# Side-chain replacements in a minibinder against a cupin protein

A histidine, flanked by a tryptophan and a proline in a surface loop, marks the site examined here. The target is a cupin domain-containing protein from an Alphaproteobacteria bacterium, and the binder is a helical design of 73 residues.

Target sequence: MKIVRFASASDGGSQFVELDMPIDNASTDAFGNTVRRSAILPAQSTMVTEMPEGFYQDWHPASRRQLLIVLSGTLEVETSDGKKHRCSGGEVFLADDVGGRGHRTRTIGGPARVFFVHLPPEADVGG

Starting binder: GLSPRLQRRLARRAEEIAAEYADSPREAFATIIDYLKEEIGPVLAYTFFVELRDSGLYPGLRPVFEYFDYMVV

Here is the predicted structure of the unmutated complex.
């Protein structure tokens, strides 16, 4: 599963790093369903935010290491190297640039609803 | 990194600002970040702020850390 990770760069800024979360643990349950699962990840807390149209936060790092699951609307993140990425419903960011110059965040074309999962440092999203 | 003497000065001033803006964690946060950026630059400002938070040693800064954790994406 593709996750759009933005992380600290060696120059003190931020950069996008492509990340695949493996969903390759196949098993058959007692009901005859064959499913594939990711690893189980520890989580500290969750929160949902509804961001209005015109939402904007200027340069800042991630406050915590967290997954941002876009439920509806479109969220854009810009890294300090000038690159931009947009996630819409069903797409996921990993905010991982804790410290440094950080990134910018805005809604595109309307409001967005985002489900946040705060991750402890030991959570290995990419396996 | 930052000398221990400089780190203590920066942390003490951050605590003073938080106390001055006790009724507004948002204004305290903005003022502290601007102060740190002026003293140690934009790269180190947030890195140091996060280190203060993660240390657990500055209970007077808790409302400012909570503002950052909750309201900033």
């Amino acid at each position: 599963m593709k996750i759009v990770r933005f992380a600290s760069a060696s120059d003190g800024g931020s950069q996008f790093v492509e990340l695949d979360m493996p969903i390759d643990n196949a098993s058959t349950d007692a009901f005859g369903n064959t499913v594939r699962r990711s690893a189980i990840l520890p989580a500290q807390s969750t929160m949902v935010t509804e961001m209005p149209e015109g939402f904007y936060q200027d340069w800042h790092p991630a406050s915590r290491r967290q997954l941002l699951i876009v439920l509806s609307g479109t969220l854009e993140v810009e890294t300090s190297d000038g690159k931009k990425h947009r996630c819409s419903g069903g797409e996921v960011f990993l905010a991982d640039d804790v410290g440094g110059r950080g990134h910018r965040t805005r809604t595109i074309g309307g409001p967005a609803r985002v489900f946040f999962v705060h991750l402890p440092p030991e959570a290995d999203v990419g396996g | 990194g930052l000398s221990p003497r400089l780190q203590r000065r920066l942390a003490r001033r951050a605590e003073e600002i938080a106390a001055e803006y006790a009724d507004s964690p948002r204004e305290a946060f903005a003022t502290i970040i601007d102060y740190l950026k002026e003293e140690i630059g934009p790269v180190l400002a947030y890195t140091f702020f996060v280190e203060l938070r993660d240390s657990g040693l500055y209970p007077g800064l808790r409302p400012v850390f909570e503002y950052f954790d909750y309201m900033v994406v």

The histidine is the target's H60. Initially, the binder's Y46 and V72 lie against it, T47 and V50 of helix 3 meet the target's V98–G100 loop, and the terminal V73 reaches the target's M51 and F116. Each round is compared with the parent sequence, the best design up to that point, and every replacement is made in the binder. All structures and changes in binding come from computation, not measurement.

## 1. R53T and M71Q

R53T with M71Q ranks lower than the starting design. In the parent sequence, R53 hydrogen-bonds to the backbone of the target's S63, and the backbone of M71 bonds to the target's Q57. Threonine may be too short to stand in for arginine, but the variant has no reliable modelled placement, and neither replacement can be singled out.

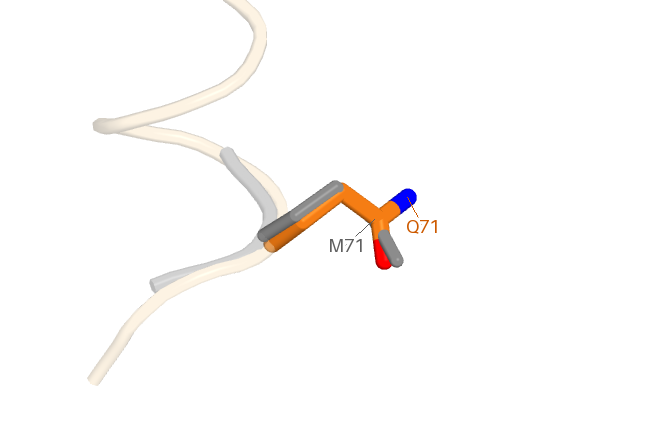
The M71Q replacement, with the old side chain gray and the new one orange; target residues, blue in these close-ups, are too distant to appear here. In every panel, a dashed line is a polar contact in that particular model; only those that persist from model to model count as bonds in the text.

## 2. V73A

V73A is predicted to be neutral, and the parent sequence stays. Alanine gives up valine's packing against the target's M51 and Q57 and its backbone bond to H60, while keeping contact with F116 and backbone bonds to Q57 and H103. Valine's extra bulk therefore seems dispensable.

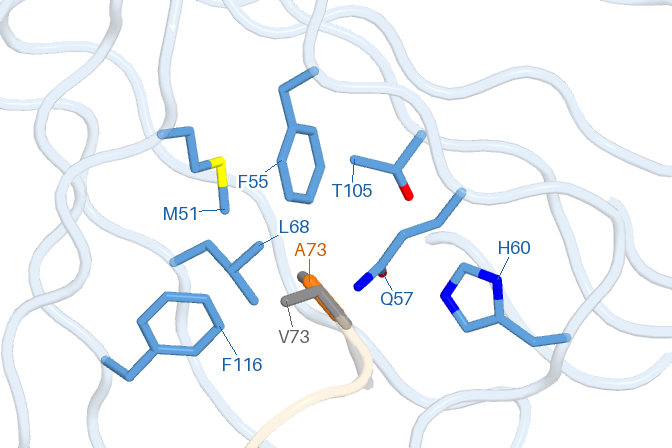
V73A among the target's M51, Q57, H60 and F116.

## 3. F68L

F68L is expected to hurt severely. The binder's F68, in helix 4, rests against the target's S63, whereas the leucine variant cannot be positioned with confidence. The broad aromatic ring may supply a fit, against the target or within the binder, that leucine cannot reproduce.

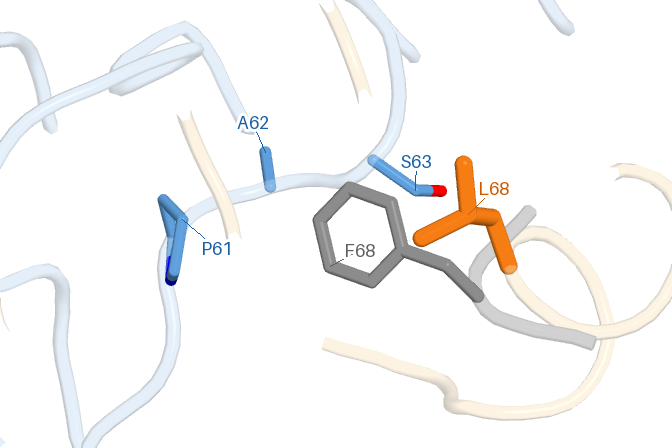
F68L beside the target's P61, A62 and S63.

## 4. V72L

V72L ranks higher and becomes the parent sequence. Leucine, like valine, lies against the target's H60. The backbone bond from this position to S63 disappears, but the binder's V73 gains one to the target's T105. Removing valine's branch next to the backbone may let the tail settle more favorably.

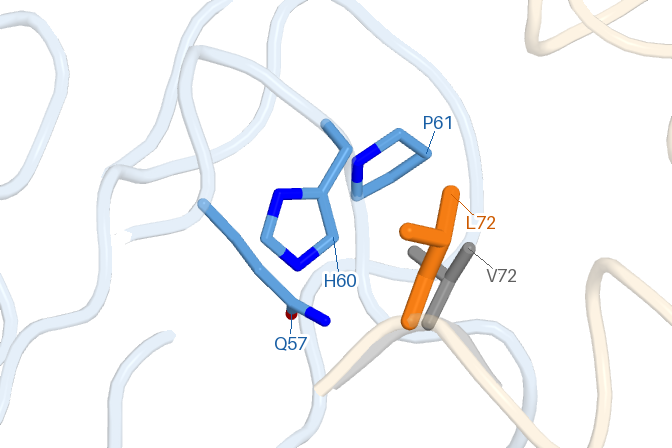
V72L with the target's Q57, H60 and P61.

## 5. V50I, R53K and V73A

Together, V50I, R53K and V73A are predicted to be beneficial, and all are carried forward. I50 preserves the hydrophobic contact with the target's V98, while K53 keeps the bond to the S63 backbone and also packs against that serine. A73 has fewer side-chain contacts than valine but retains the backbone bonds. The binder's D69 still bonds to S63, though no longer through its own backbone. Since V73A was neutral earlier, the helix 3 replacements are plausible contributors, but neither is isolated.

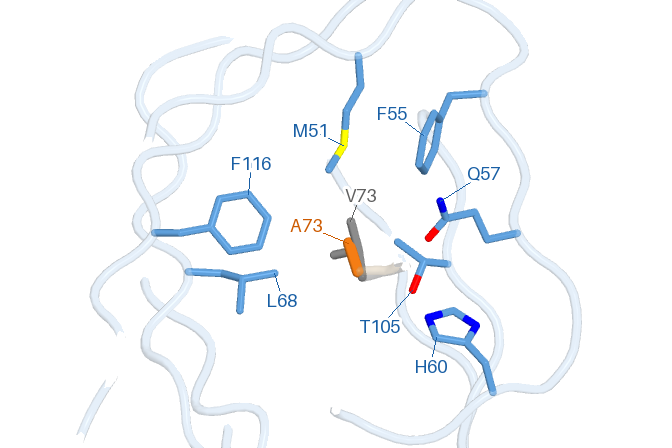
V73A near the target's Q57, H60, T105 and F116.

## 6. P42E and F68W

The pair P42E and F68W is expected to hurt. The binder's E42 comes against the target's R101, and W68 adds a hydrogen bond to the backbone of the target's P61. However, Y46 loses contact with H60, and K53 with S63. The larger ring may disturb its neighbors, although the glutamate could share responsibility.

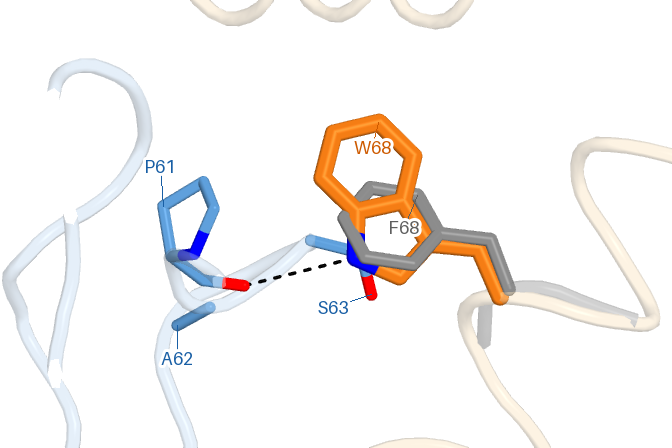
F68W alongside the target's P61, A62 and S63.

## 7. I50V and M71V

With I50V and M71V, the design ranks far lower. No dependable arrangement emerges to show what becomes of I50's contact with the target's V98 or M71's bond to Q57. Earlier parent sequences accommodated V50, so suspicion falls more on position 71, where a β-branched residue may suit the end of a helix poorly.

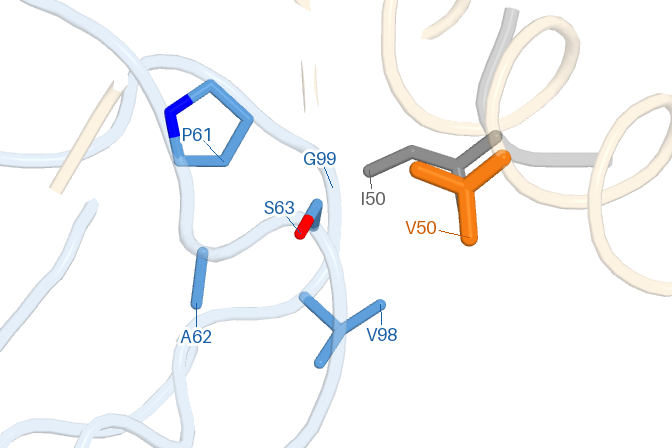
I50V near the target's P61, S63 and V98.

## 8. T47Q, M71T and A73S

T47Q, M71T and A73S are jointly predicted to be deleterious. The binder's T47 hydrogen-bonds to the backbone of the target's G100, whereas the longer glutamine merely lies against G99. T71 and S73 preserve their predecessors' contacts. The lost bond is the visible cost, but the polar residues in the tail may also matter.

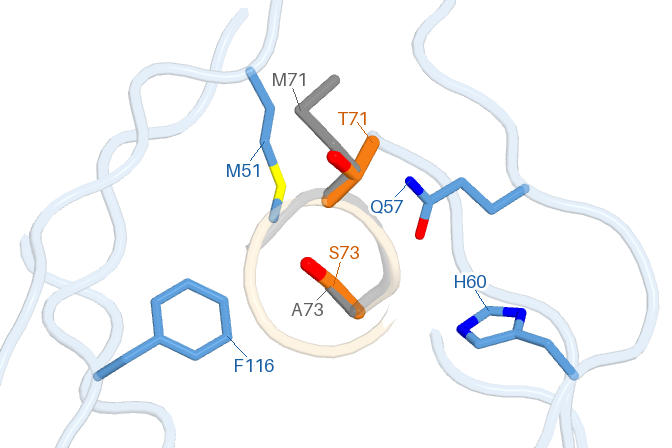
A73S and M71T with the target's M51, Q57, H60 and F116.

## 9. L72A

L72A is expected to help and enters the parent sequence. The contacts do not explain this: alanine only grazes the target, giving up leucine's packing on H60, and the binder's K53 loses its packing on S63. Both leucine and alanine outrank valine here, which suggests that backbone preference matters more than buried surface.

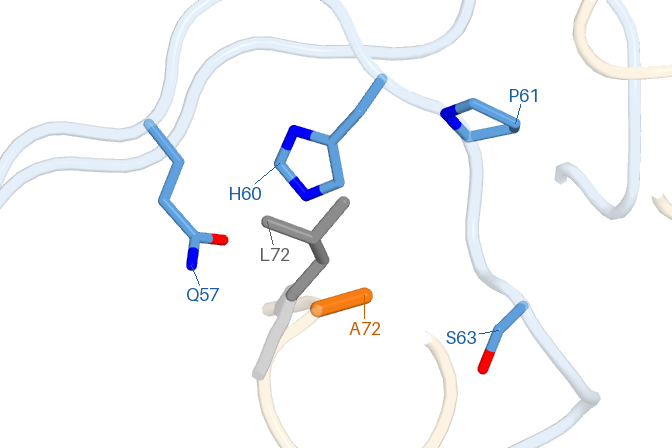
L72A beside the target's Q57, H60, P61 and S63.

## 10. M71K

M71K is predicted to be strongly deleterious. Lysine keeps the backbone bond to the target's Q57, but the binder's A73 loses its bond to T105. Methionine may help position the tail despite making no evident side-chain contact with the target, a role that a charged residue of similar length apparently fills poorly.

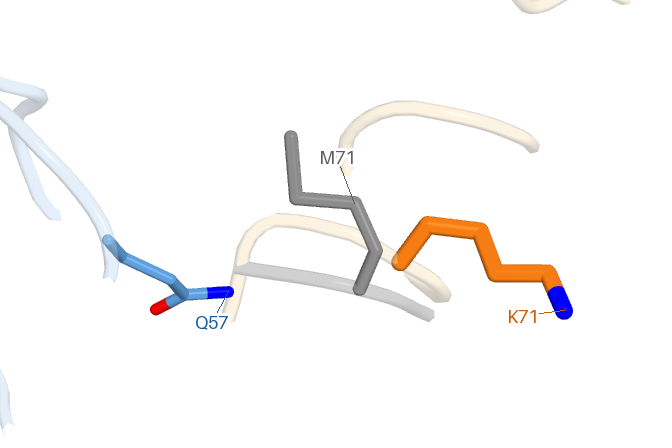
M71K next to the target's Q57.

## 11. I50M, F68M and A72R

Combining I50M, F68M and A72R ranks far lower. The variant's placement is too uncertain to yield contacts. It alters the side chains facing the target's V98 and its P61 and S63, and introduces a long, charged residue near H60. Losing the aromatic ring echoes round 3, but any of the replacements could contribute.

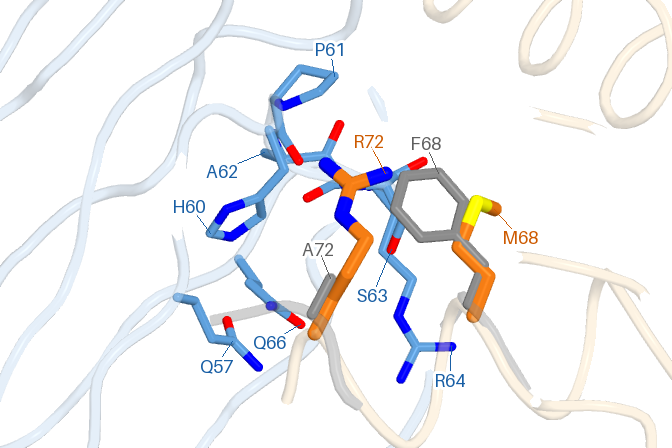
A72R and F68M laid onto the earlier design's pose, near the target's H60, P61 and S63.

## 12. Y46F and A72V

Y46F with A72V is expected to hurt considerably. F46 still lies against the target's H60 and P61, V72 regains contact with H60, and K53 packs against S63 again, so lost contacts offer no explanation. Valine's return at position 72 fits its earlier standing, although removing the tyrosine hydroxyl may carry its own cost.

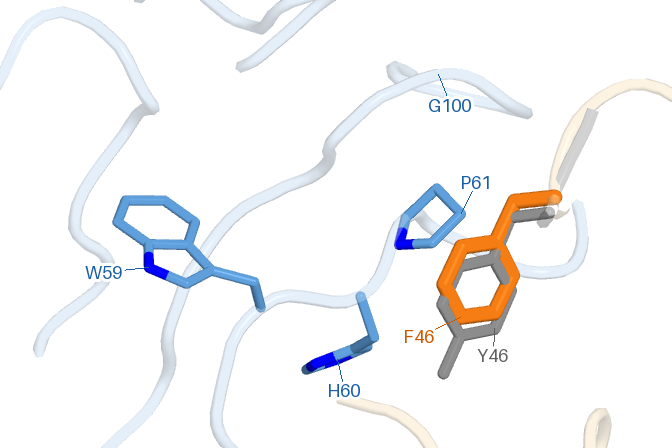
Y46F with the target's W59, H60, P61 and G100.

## 13. P42N and D69H

P42N and D69H together rank lower. Position 42 remains at the fringe of the interface. The binder's H69 still bonds to the target's S63 but lacks aspartate's salt bridge with R64, and K53 loses its bond to the S63 backbone. Removing a negative charge beside an arginine is a plausible cause, though not an isolated one.

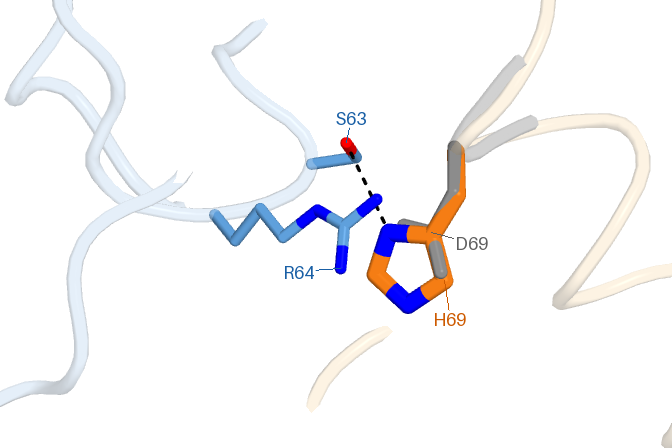
D69H beside the target's S63 and R64.

## 14. A73P

For A73P, the predicted effect is strongly deleterious. Proline touches the target's L68 and F116 and keeps the backbone bond to T105, but those to Q57, H60 and H103 vanish. Its ring removes the amide hydrogen and restricts the backbone, probably preventing the terminal residue from meeting these polar partners.

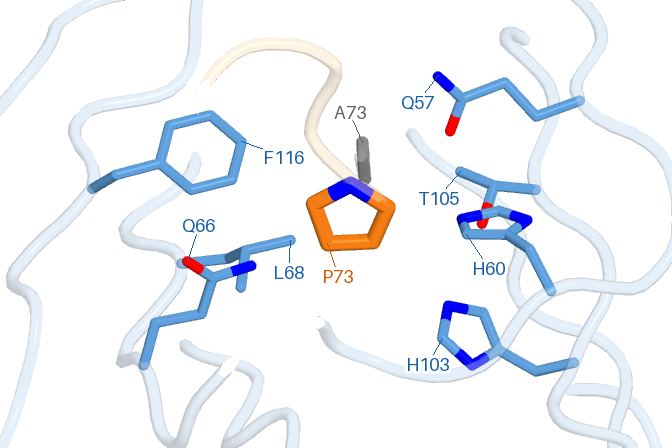
A73P among the target's Q57, H60, H103, T105 and F116.

## 15. F68W and M71F

The variant carrying F68W and M71F ranks far lower. W68 still lies against the target's P61 and S63, and F71 retains the backbone bond to Q57. The unchanged contacts leave the decline unexplained, though both positions have been altered in other lower-ranking variants.

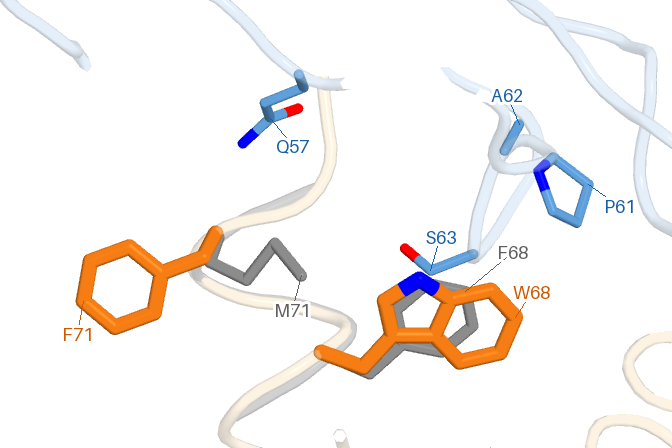
F68W and M71F with the target's Q57, P61, A62 and S63.

## 16. F68L and A72S

F68L with A72S is expected to hurt greatly. The binder's L68 touches the target's S63 but no longer P61, while S72 remains as peripheral as alanine. Elsewhere, V43 loses the target's G12, I50 loses V98, and A73 loses its bond to H60. Given round 3, the missing ring may be enough to unsettle the wider interface.

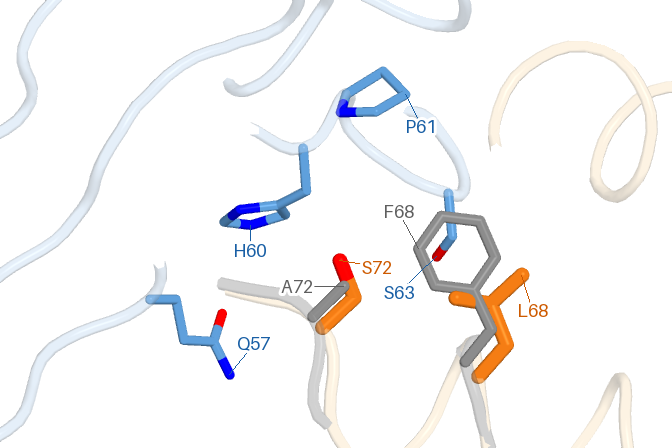
A72S and F68L near the target's Q57, H60, P61 and S63.

## 17. I50A, K53I and D69N

I50A, K53I and D69N are predicted to be highly deleterious in combination. No trustworthy binding geometry is obtained. Chemically, they shrink the group facing the target's V98, remove a side-chain donor to the S63 backbone and neutralize the partner of R64, but these effects cannot be separated.

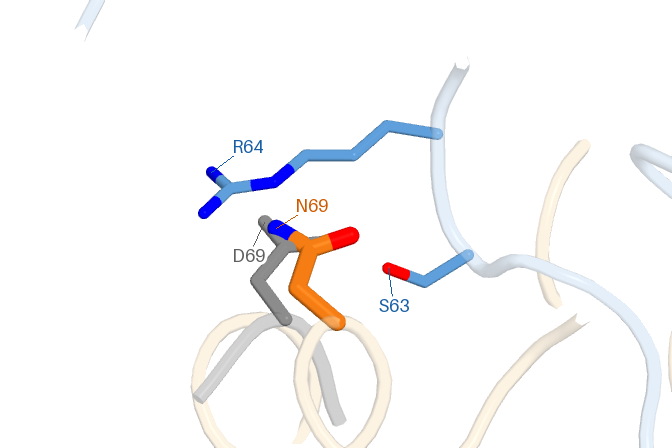
D69N laid onto the earlier design's pose, beside the target's S63 and R64.

## 18. F68W and A73V

Introducing F68W and A73V ranks far lower. V73 keeps the backbone bonds and adds packing against the target's M51, F55, Q57 and T105. W68 preserves the contacts of phenylalanine, but the binder's D69 loses its salt bridge with R64. Since valine and alanine were comparable in round 2, tryptophan is the likelier liability.

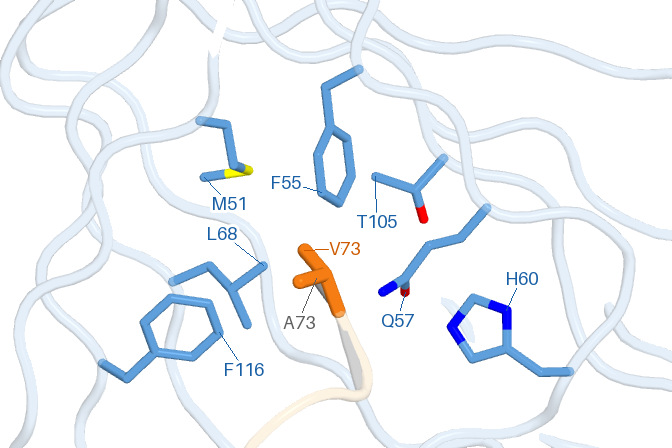
A73V among the target's M51, F55, Q57, T105 and F116.

## 19. V43D and Y70I

V43D with Y70I is predicted to be beneficial, and both are kept. The binder's D43 gives up valine's contact with the target's G12 but forms a salt bridge with R101. I70 only brushes the target's M47, against which tyrosine rested, and K53 regains packing on S63. Charge complementarity is an appealing explanation, although neither replacement is tested alone.

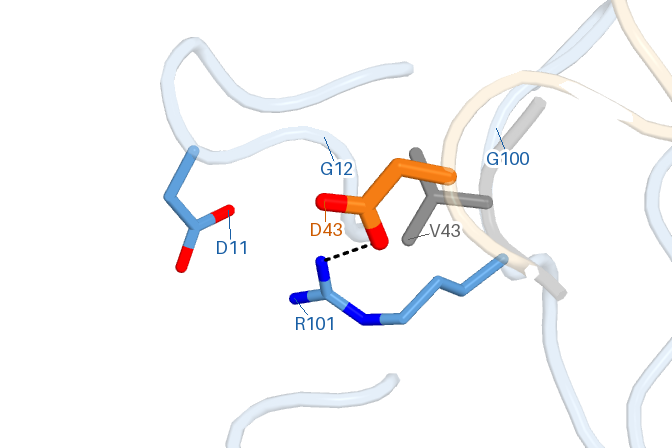
V43D with the target's D11, G12, G100 and R101.

## What the target asks of a binder

The best design is that of round 19, which carries V43D, V50I, R53K, Y70I, V72A and V73A. It ranks far higher than the start, and its interface is predicted with confidence.

Final binder: GLSPRLQRRLARRAEEIAAEYADSPREAFATIIDYLKEEIGPDLAYTFFIELKDSGLYPGLRPVFEYFDIMAA

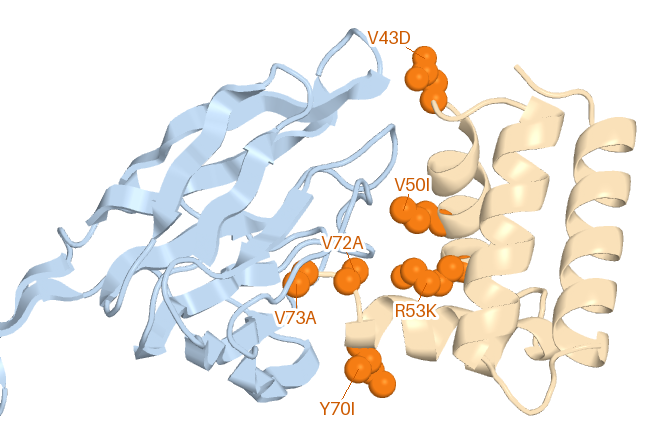
The final complex, with the target pale blue, the binder pale orange and side chains that differ from the start as orange spheres.

The best-supported preferences lie near the binder's C-terminus. The predictions favor phenylalanine at position 68, beside the target's S63, and methionine at 71. Leucine at the former and lysine at the latter are each strongly deleterious alone, and every variant with W68 ranks lower. Position 72 does best with alanine. Position 73 appears to work mainly through its backbone, which bonds to the target's Q57, H60, H103 and T105, so alanine suffices and proline should be avoided.

The remaining preferences rest on combined replacements and are less certain. They favor aspartates at binder positions 43 and 69, near the target's R101 and R64, although the R64 salt bridge is absent from the final model. Along helix 3, they favor tyrosine at 46 against the target's H60 and P61, threonine at 47 bonding to G100, a branched hydrophobic residue at 50 against V98, and a long hydrogen-bond donor at 53 for the S63 backbone. Added bulk is not reliably rewarded, and the predictions favor side chains that leave these backbone bonds intact.